Engineer: The target is a DUF2147 domain-containing protein from Brumimicrobium.

Target sequence: MMSFFTFSQSIEGVWETYDDDSGELKSEVKIYIKNGKLYGKIIELHNLDVPLKDALCYLCTDYRKDKHVIGMEIITGLKKSGNDWKADDALLDPNNGKLYDATFWLINDDKLAVRGYVGWFFRTQYWVRK

Starting minibinder: QKHIGEKFSVEQKIEKIKKLIEFVKENGNTEDAVENLEALIELIKKNPFSSKEIEEIEEAFSDFFSKFKGSGIYETYLKLLSLLKQ

Predicted complex (target, then binder):
């Protein structure tokens, strides 16, 4: 009987994100690798309290200012470092327009840890593969 | 140095942070909050905080503790913030 290898699941795919307070589904993010770096864009929004046409990054301070959140790149150019993906100023929160240093890693095939840094402190979210 | 008129030594700040840590552990919740509070203990041993660092602390902790508005633990958190701003 041949030994069964468990394939490393790719970090690529569509991931569901949840509101930290309510636990409700907030968005869907497509994560992909391009030229050896990790990128991600919002492809769907859920449970909005405004019309979709008004879901813009009003507080962004770069080229994303006043752009639609649907289709927006929020994960930009993370580099692989061991089992982690990392970069400075690589994670955008469209709700406040801030960029964070970020570290991403798979917990398992269907669970992604997403860590953003605020100075010496951090917050970790867990996204679920769709 | 005239620290007798100050009500809040570094040790008093650490004691409040330890109370926050105990609360977080008892509510079975987040490794992040405990690790962040432990990092805060180390930071206050070294320096007073700049206004930028206070903003970072507020961003890191206030959403979590605001869930407990009206409680003694939230009052402890607010008192800690006040002390750090001095």
């Amino acid at each position: 009987m041949m030994s069964f290898f468990t394939f490393s699941q790719s970090i690529e795919g569509v991931w569901e994100t949840y509101d930290d307070d309510s636990g409700e589904l907030k968005s869907e993010v497509k994560i992909y690798i391009k030229n050896g770096k990790l990128y991600g864009k919002i492809i769907e929004l859920h449970n909005l309290d405004v019309p979709l046409k008004d879901a813009l990054c009003y507080l962004c301070t770069d080229y994303r200012k006043d752009k639609h959140v649907i289709g927006m790149e929020i994960i930009t150019g993370l580099k692989k470092s061991g089992n982690d993906w990392k970069a400075d100023d690589a994670l955008l929160d469209p709700n406040n327009g801030k960029l964070y240093d970020a570290t991403f890693w798979l917990i398992n095939d269907d669970k992604l840890a997403v860590r953003g840094y605020v100075g010496w402190f951090f917050r970790t979210q867990y996204w679920v593969r769709k | 140095q005239k620290h007798i008129g100050e009500k809040f030594s570094v040790e008093q700040k650490i004691e409040k942070i330890k109370k926050l840590i105990e609360f977080v552990k008892e509510n079975g919740n987040t490794e992040d909050a405990v690790e962040n509070l432990e990092a805060l203990i180390e930071l206050i041993k070294k320096n007073p905080f700049s206004s930028k660092e206070i903003e970072e602390i507020e961003e890191a902790f206030s959403d979590f503790f605001s869930k407990f508005k009206g409680s003694g633990i939230y009052e402890t958190y607010l008192k800690l913030l006040s002390l750090l701003k001095q």

Analyst: Every structure and outcome here is a prediction from computed models of the two proteins together, not a measurement.

Engineer: The first round mutates the binder with D32→E + I57→L + F61→H + K67→P. What happens?

Analyst: It ranks far lower than the start, which remains our reference. In the reference, D32 hydrogen-bonds to the target's T124, I57 and F61 touch the target's F121, and K67 forms a salt bridge with its D21. The variant has no reliable placement on the target. Proline could disrupt helix 3 and histidine makes a nonpolar contact more polar, but neither is tested alone.

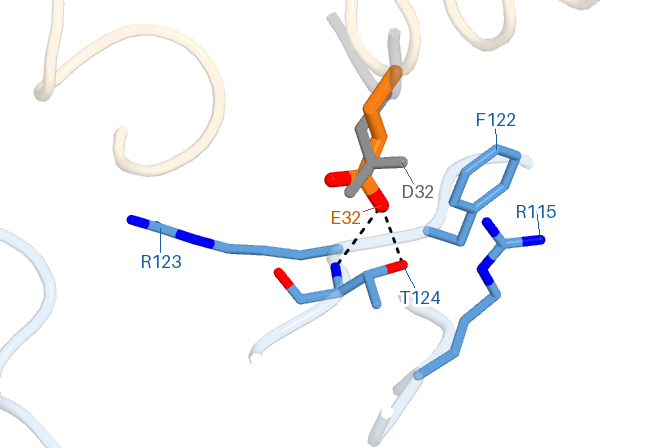
D32→E near target R115, F122, R123 and T124, with the old side chain gray, the new one orange and target residues blue. Each close-up shows one of several predicted models, with close polar atoms joined by dashes; some don't hold up in repeat predictions, and the text doesn't count them.

Engineer: What about I57→V alone?

Analyst: The ranking is essentially unchanged, so the reference stays. Valine is one carbon smaller but still reaches the target's F121 from helix 3, suggesting that the extra carbon adds little.

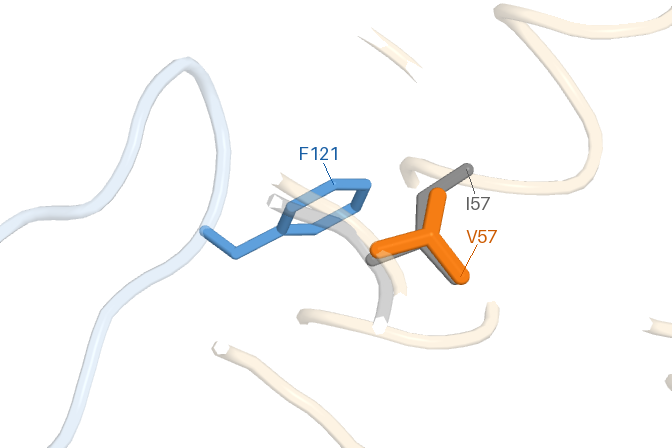
I57→V beside target F121.

Engineer: And D32→F + N36→M + E56→N + F61→L?

Analyst: That is expected to hurt badly and is dropped. Binder D32 and N36, both in helix 2, normally hydrogen-bond to the target backbone at T124 and F122, which phenylalanine and methionine side chains cannot do. That is a plausible cause, though the complex is too uncertain to show it, and the other mutations alter contacts with the target's V118, G119 and F121.

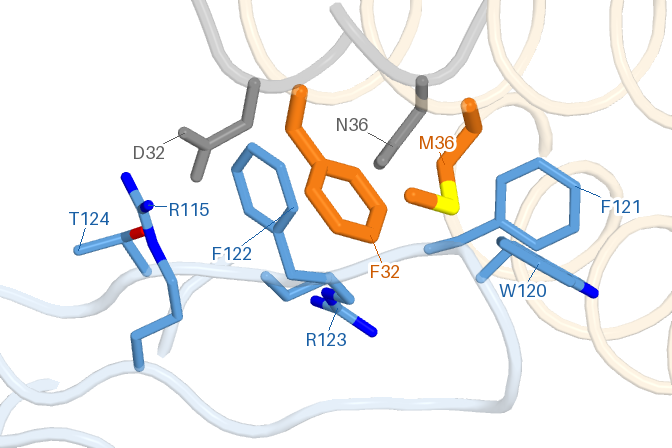
D32→F + N36→M overlaid on the reference pose, near target R115 and W120 through T124.

Engineer: Next is N27→Q + F49→L + E56→Q + I57→V.

Analyst: The modelled interaction gets stronger, and this becomes the reference. Binder positions 27 and 49 make no lasting target contact before or after. Q56 keeps the contact with target V118 but loses G119, V57 still meets F121, and the backbone of binder A60 gains a hydrogen bond to target R123. Removing a charge beside nonpolar V118 may help. I57→V was neutral alone, and the rest cannot be separated.

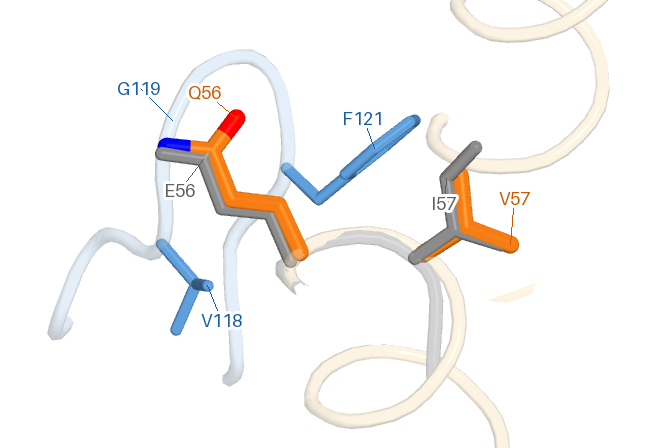
E56→Q + I57→V beside target V118, G119 and F121.

Engineer: How does E35→D + L43→F + E59→T + K67→R fare?

Analyst: It ranks lower, so we keep the reference. Binder E59 forms a salt bridge with target K98 and hydrogen bonds with Y100 and R123, whereas the short, neutral threonine keeps only the contact with V118. D35 also pulls back to graze target F122, and binder A60 loses its hydrogen bond. F43 still meets the target's W120 and R67 makes a salt bridge with its D21, but the losses apparently outweigh that.

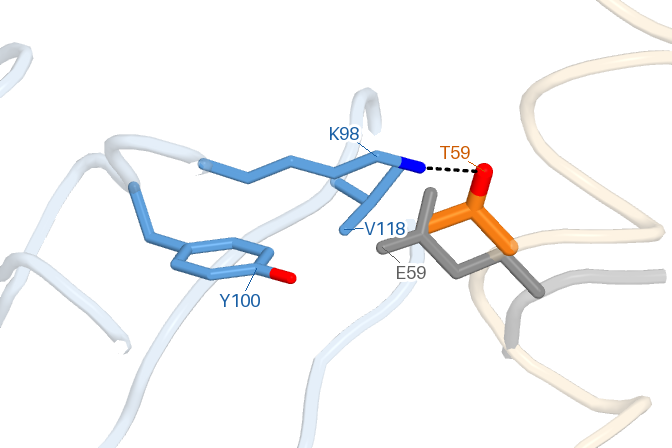
E59→T with target K98, Y100 and V118.

Engineer: What does L81→V do?

Analyst: It makes no appreciable predicted difference and is not kept. Neither side chain engages the target from this spot in helix 4. The hydrogen bond from binder A60 to target R123 disappears without apparent cost, so it probably does not explain the earlier gain.

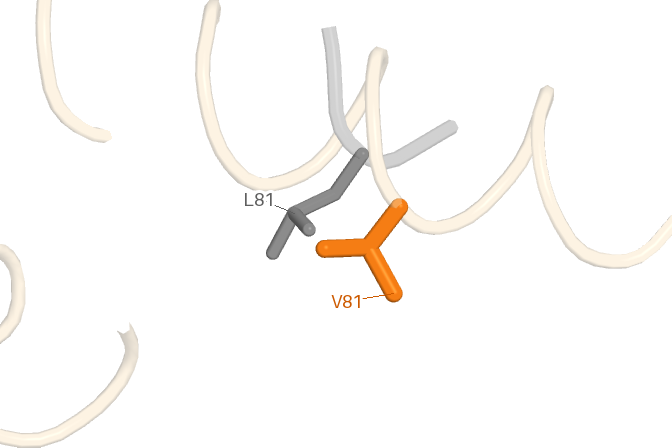
L81→V, with no target residue close enough to draw.

Engineer: Then N36→W + Q56→L + E59→Q + F61→R?

Analyst: These are predicted to destabilize the complex severely, and we discard them. No dependable arrangement emerges. Tryptophan puts bulk where binder N36 approaches the target backbone, Q59 lacks the charge to pair with target K98, and arginine brings a charge to the F121 contact. Any could outweigh a nonpolar leucine beside target V118.

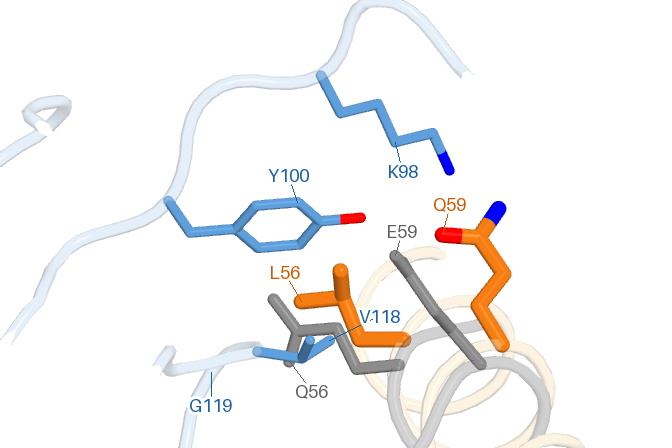
E59→Q + Q56→L overlaid on the reference pose, with target K98, Y100, V118 and G119.

Engineer: What about N36→M + A39→L + E59→V + A60→Y?

Analyst: The modelled interaction is much weaker, so the reference holds. Binder A39 and A60 are small residues against target F121, and enlarging both could crowd that ring. The polar side chains at 36 and 59 go as well. With the binder's placement unresolved, these remain inferences.

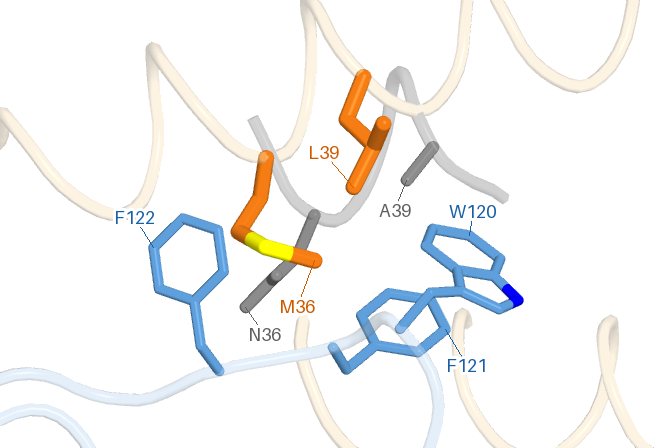
N36→M + A39→L near target W120, F121 and F122.

Engineer: And N36→V + A39→K + E59→I + D63→E?

Analyst: This set ranks far lower and is left behind. Valine and isoleucine cannot supply the side-chain bonds of binder N36 and E59, and lysine puts a charge by target F121. E63 retains the charge that D63 uses to pair with target R123, but the model is too uncertain to say whether that bridge survives.

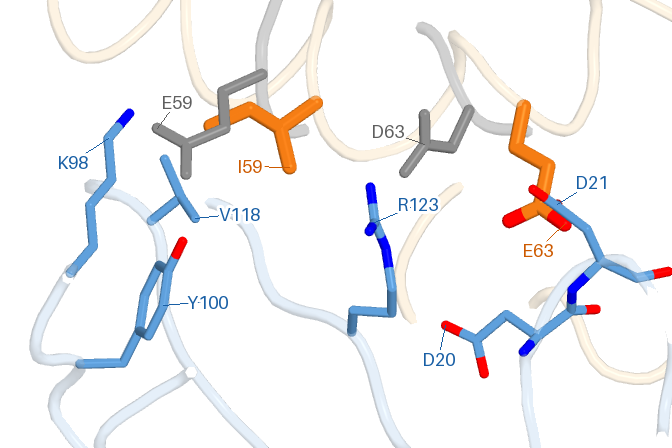
E59→I + D63→E overlaid on the reference pose, with target D20, D21, K98, Y100, V118 and R123.

Engineer: Now E35→W + E53→H + E59→N + F61→Y.

Analyst: They are expected to hurt greatly, and none is kept. The binder finds no clear position. In the reference, E35 rests against target F122 and E53 only brushes W120. Losing the E59 salt bridge or adding a hydroxyl near target F121 could matter, as could removing so much negative charge.

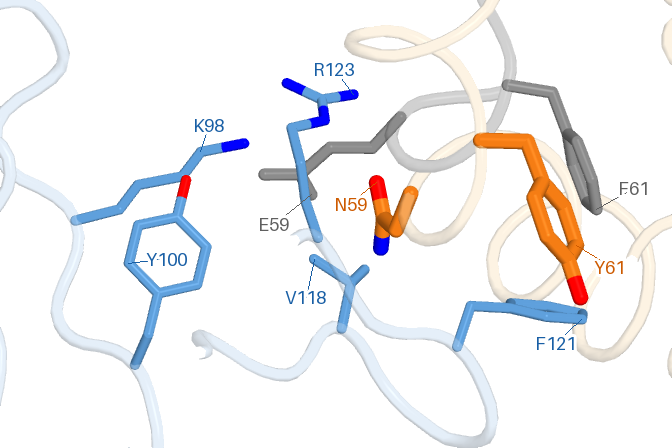
E59→N + F61→Y overlaid on the reference pose, with target K98, Y100, V118, F121 and R123.

Engineer: How about D32→S + L40→I + L43→F + F61→W?

Analyst: The ranking falls steeply, leaving the reference in place. Serine may be too short to reproduce D32's bonds to target T124. The other mutations stay hydrophobic but reshape the surface that receives the target's W120 and F121, so shape may matter too. There is no trustworthy complex to settle it.

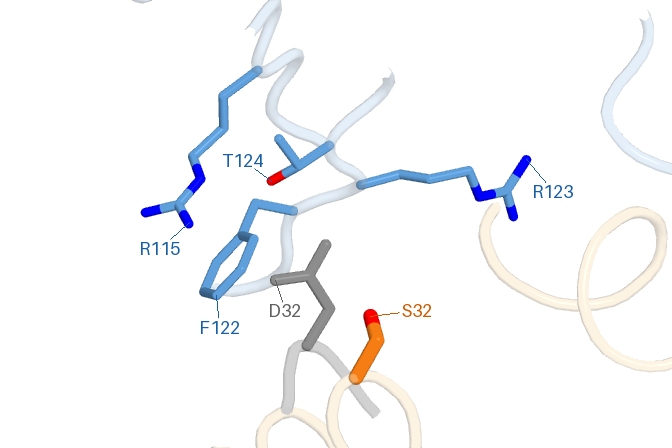
D32→S overlaid on the reference pose, near target R115, F122, R123 and T124.

Engineer: What comes of N29→G + E38→K + F68→Y + G72→S?

Analyst: It ranks about level with the reference and is not adopted. These binder positions, spread over a loop and helices 2 to 4, have no persistent target contact in either form. That probably explains why even a charge reversal is tolerated.

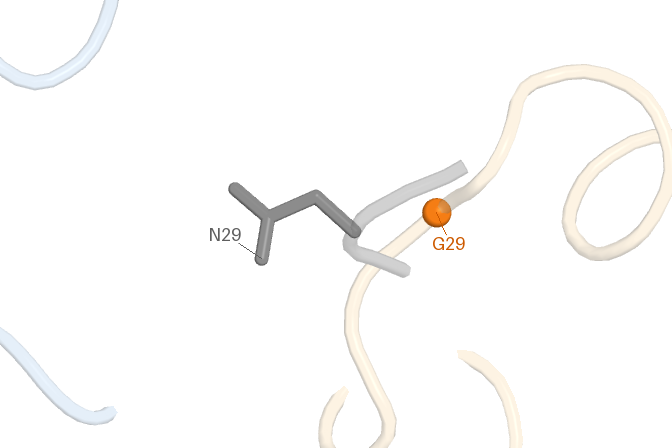
N29→G with the old binder overlaid on the new pose, and no target residue close enough to draw.

Engineer: And A39→I by itself?

Analyst: It is predicted to stabilize the complex and becomes the new reference. Alanine in helix 2 touches only target F121, while isoleucine reaches both F121 and F122. The larger nonpolar side chain probably fills spare room against the two rings. The earlier set containing A39→L changed too much else to tell us about leucine here.

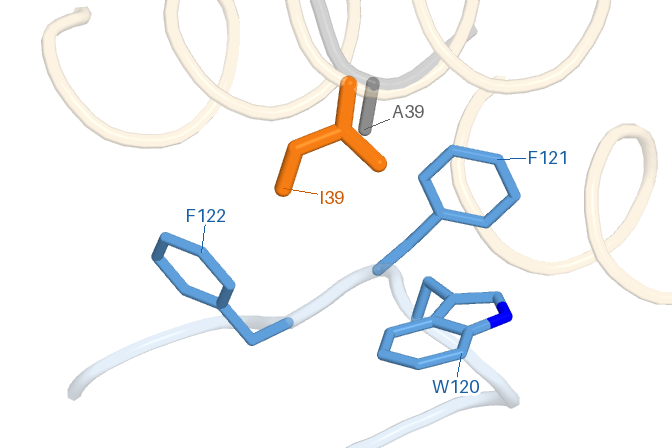
A39→I beside target W120, F121 and F122.

Engineer: What does L43→W do?

Analyst: The modelled interaction gets much weaker, so leucine stays. Both side chains touch the target's W120 and F121, so the contacts do not explain the drop. Tryptophan may simply be too bulky here. That would fit the lower ranking of both sets containing L43→F, though they do not isolate it.

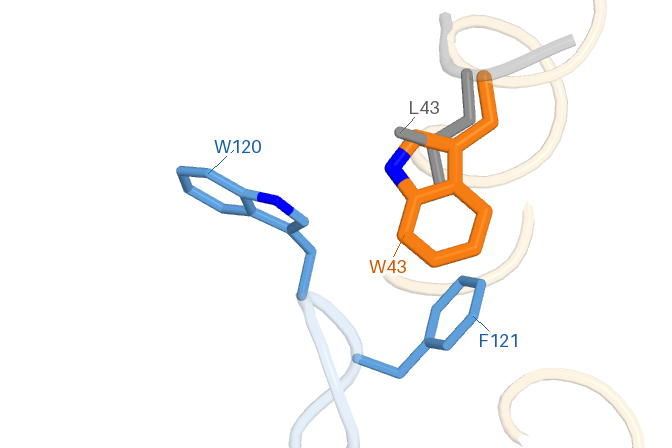
L43→W beside target W120 and F121.

Engineer: Next, I39→K + V57→I + A60→Y + K67→R.

Analyst: That ranks far below the reference and is dropped. Where I39 sits against the target's F121 and F122, lysine only skims the aromatic patch. Y60 extends beyond F121 to target V118 and F122, even hydrogen-bonding to the F122 backbone, while I57 and R67 keep their partners. Extra contacts evidently do not guarantee a gain. Losing the nonpolar fit at 39 is a likely contributor, and tyrosine may also crowd the site.

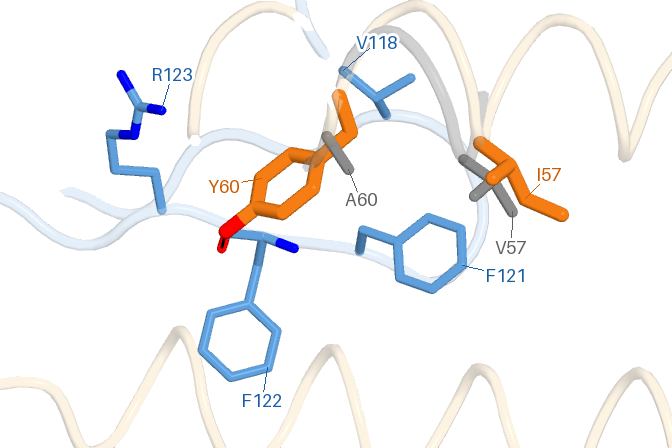
A60→Y + V57→I with target V118, F121, F122 and R123.

Engineer: What about I17→T + V24→S + L78→I + S82→E?

Analyst: The set is predicted to destabilize the complex heavily, and we do not keep it. These positions in helices 1 and 4 do not engage the target in the reference, yet the variant has no reliable binding arrangement. Polar replacements for I17 and V24 might weaken the binder's own core, which holds the contacting helices in place.

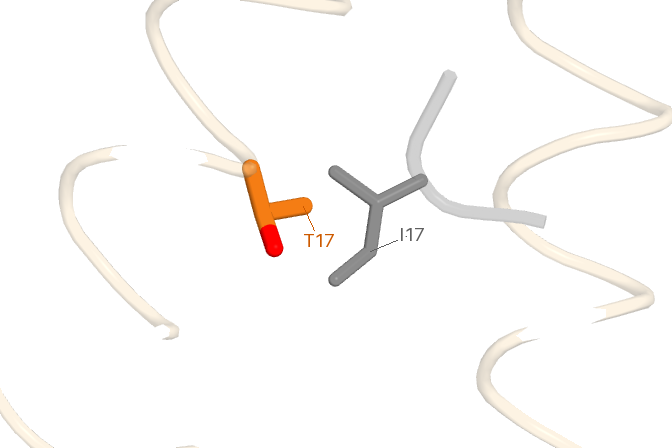
I17→T overlaid on the reference pose, with no target residue close enough to draw.

Engineer: And N36→K alone?

Analyst: It is expected to hurt severely, so asparagine stays. N36 lies against target F121 and hydrogen-bonds to the F122 backbone, and with lysine the model no longer settles on a complex. This isolates position 36. A compact amide seems to suit the spot, consistent with the poor ranking of the sets carrying methionine, tryptophan or valine there.

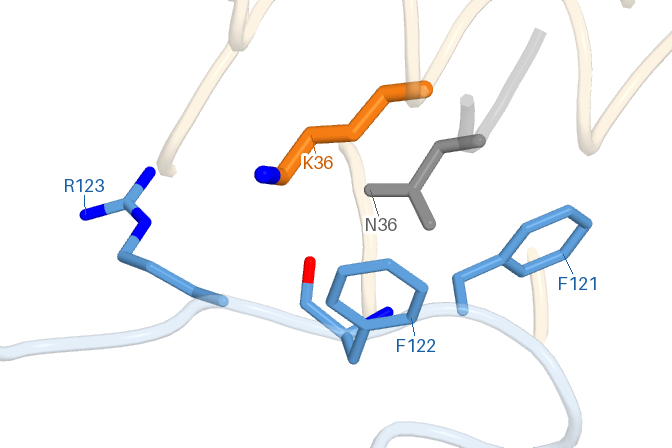
N36→K overlaid on the reference pose, near target F121, F122 and R123.

Engineer: How does K7→S compare?

Analyst: The predicted interaction is about the same, and the reference is unchanged. Position 7 in helix 1 stays clear of the target with either residue, so its charge seems dispensable.

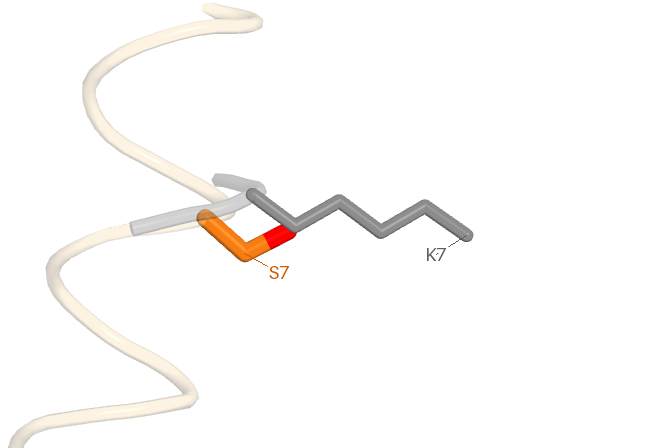
K7→S, with no target residue close enough to draw.

Engineer: And D32→P + E35→L + N36→A + Q56→R?

Analyst: The modelled interaction weakens sharply, and the set is rejected. Proline and alanine remove the side chains that bond to the target backbone at T124 and F122. The other mutations alter contacts with the target's F122, V118 and G119, but the placement is too uncertain to judge them.

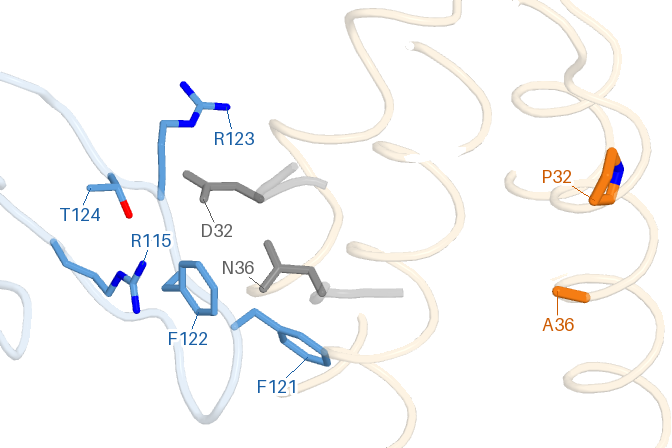
D32→P + N36→A overlaid on the reference pose, near target R115 and F121 through T124.

Engineer: Which design ranks highest overall?

Analyst: The one carrying N27→Q + A39→I + F49→L + E56→Q + I57→V. It ranks far higher than the start, and its interface is predicted with confidence.

Its sequence is: QKHIGEKFSVEQKIEKIKKLIEFVKEQGNTEDAVENLEILIELIKKNPLSSKEIEQVEEAFSDFFSKFKGSGIYETYLKLLSLLKQ

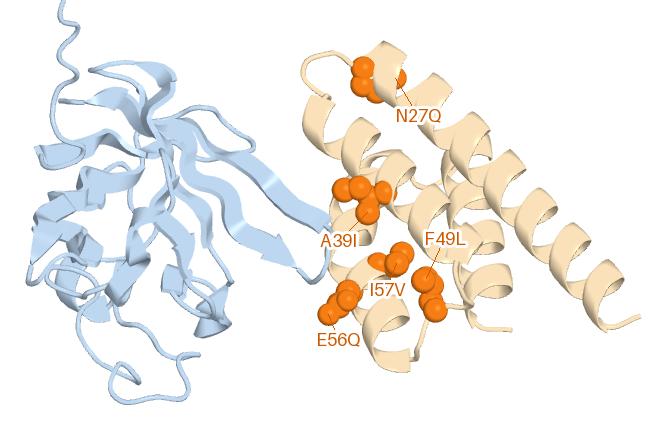
The final complex, with the target pale blue, the binder pale orange and side chains that differ from the start as orange spheres.

Engineer: So what does this target want from a binder?

Analyst: The predictions favor a close nonpolar fit around the target's F121 and its neighbors W120 and F122. Binder helices 2 and 3 supply it through I39, L40, L43, V57, A60 and F61. Isoleucine is favored over alanine at 39 and leucine over tryptophan at 43, while 57 accepts valine or isoleucine.

They also favor short polar side chains that bond to the target's strand backbone: N36 to F122 and, on less direct evidence, D32 to T124. Around the edge, E35 rests against target F122 and Q56 against V118 and G119, while an acidic residue at 59 pairs with target K98 and a basic one at 67 with D21.

The predictions argue against replacing N36 or putting tryptophan at 43. From combined mutations only, they also caution against losing D32 or E59, placing charges against the aromatic patch, and making the binder's likely core more polar.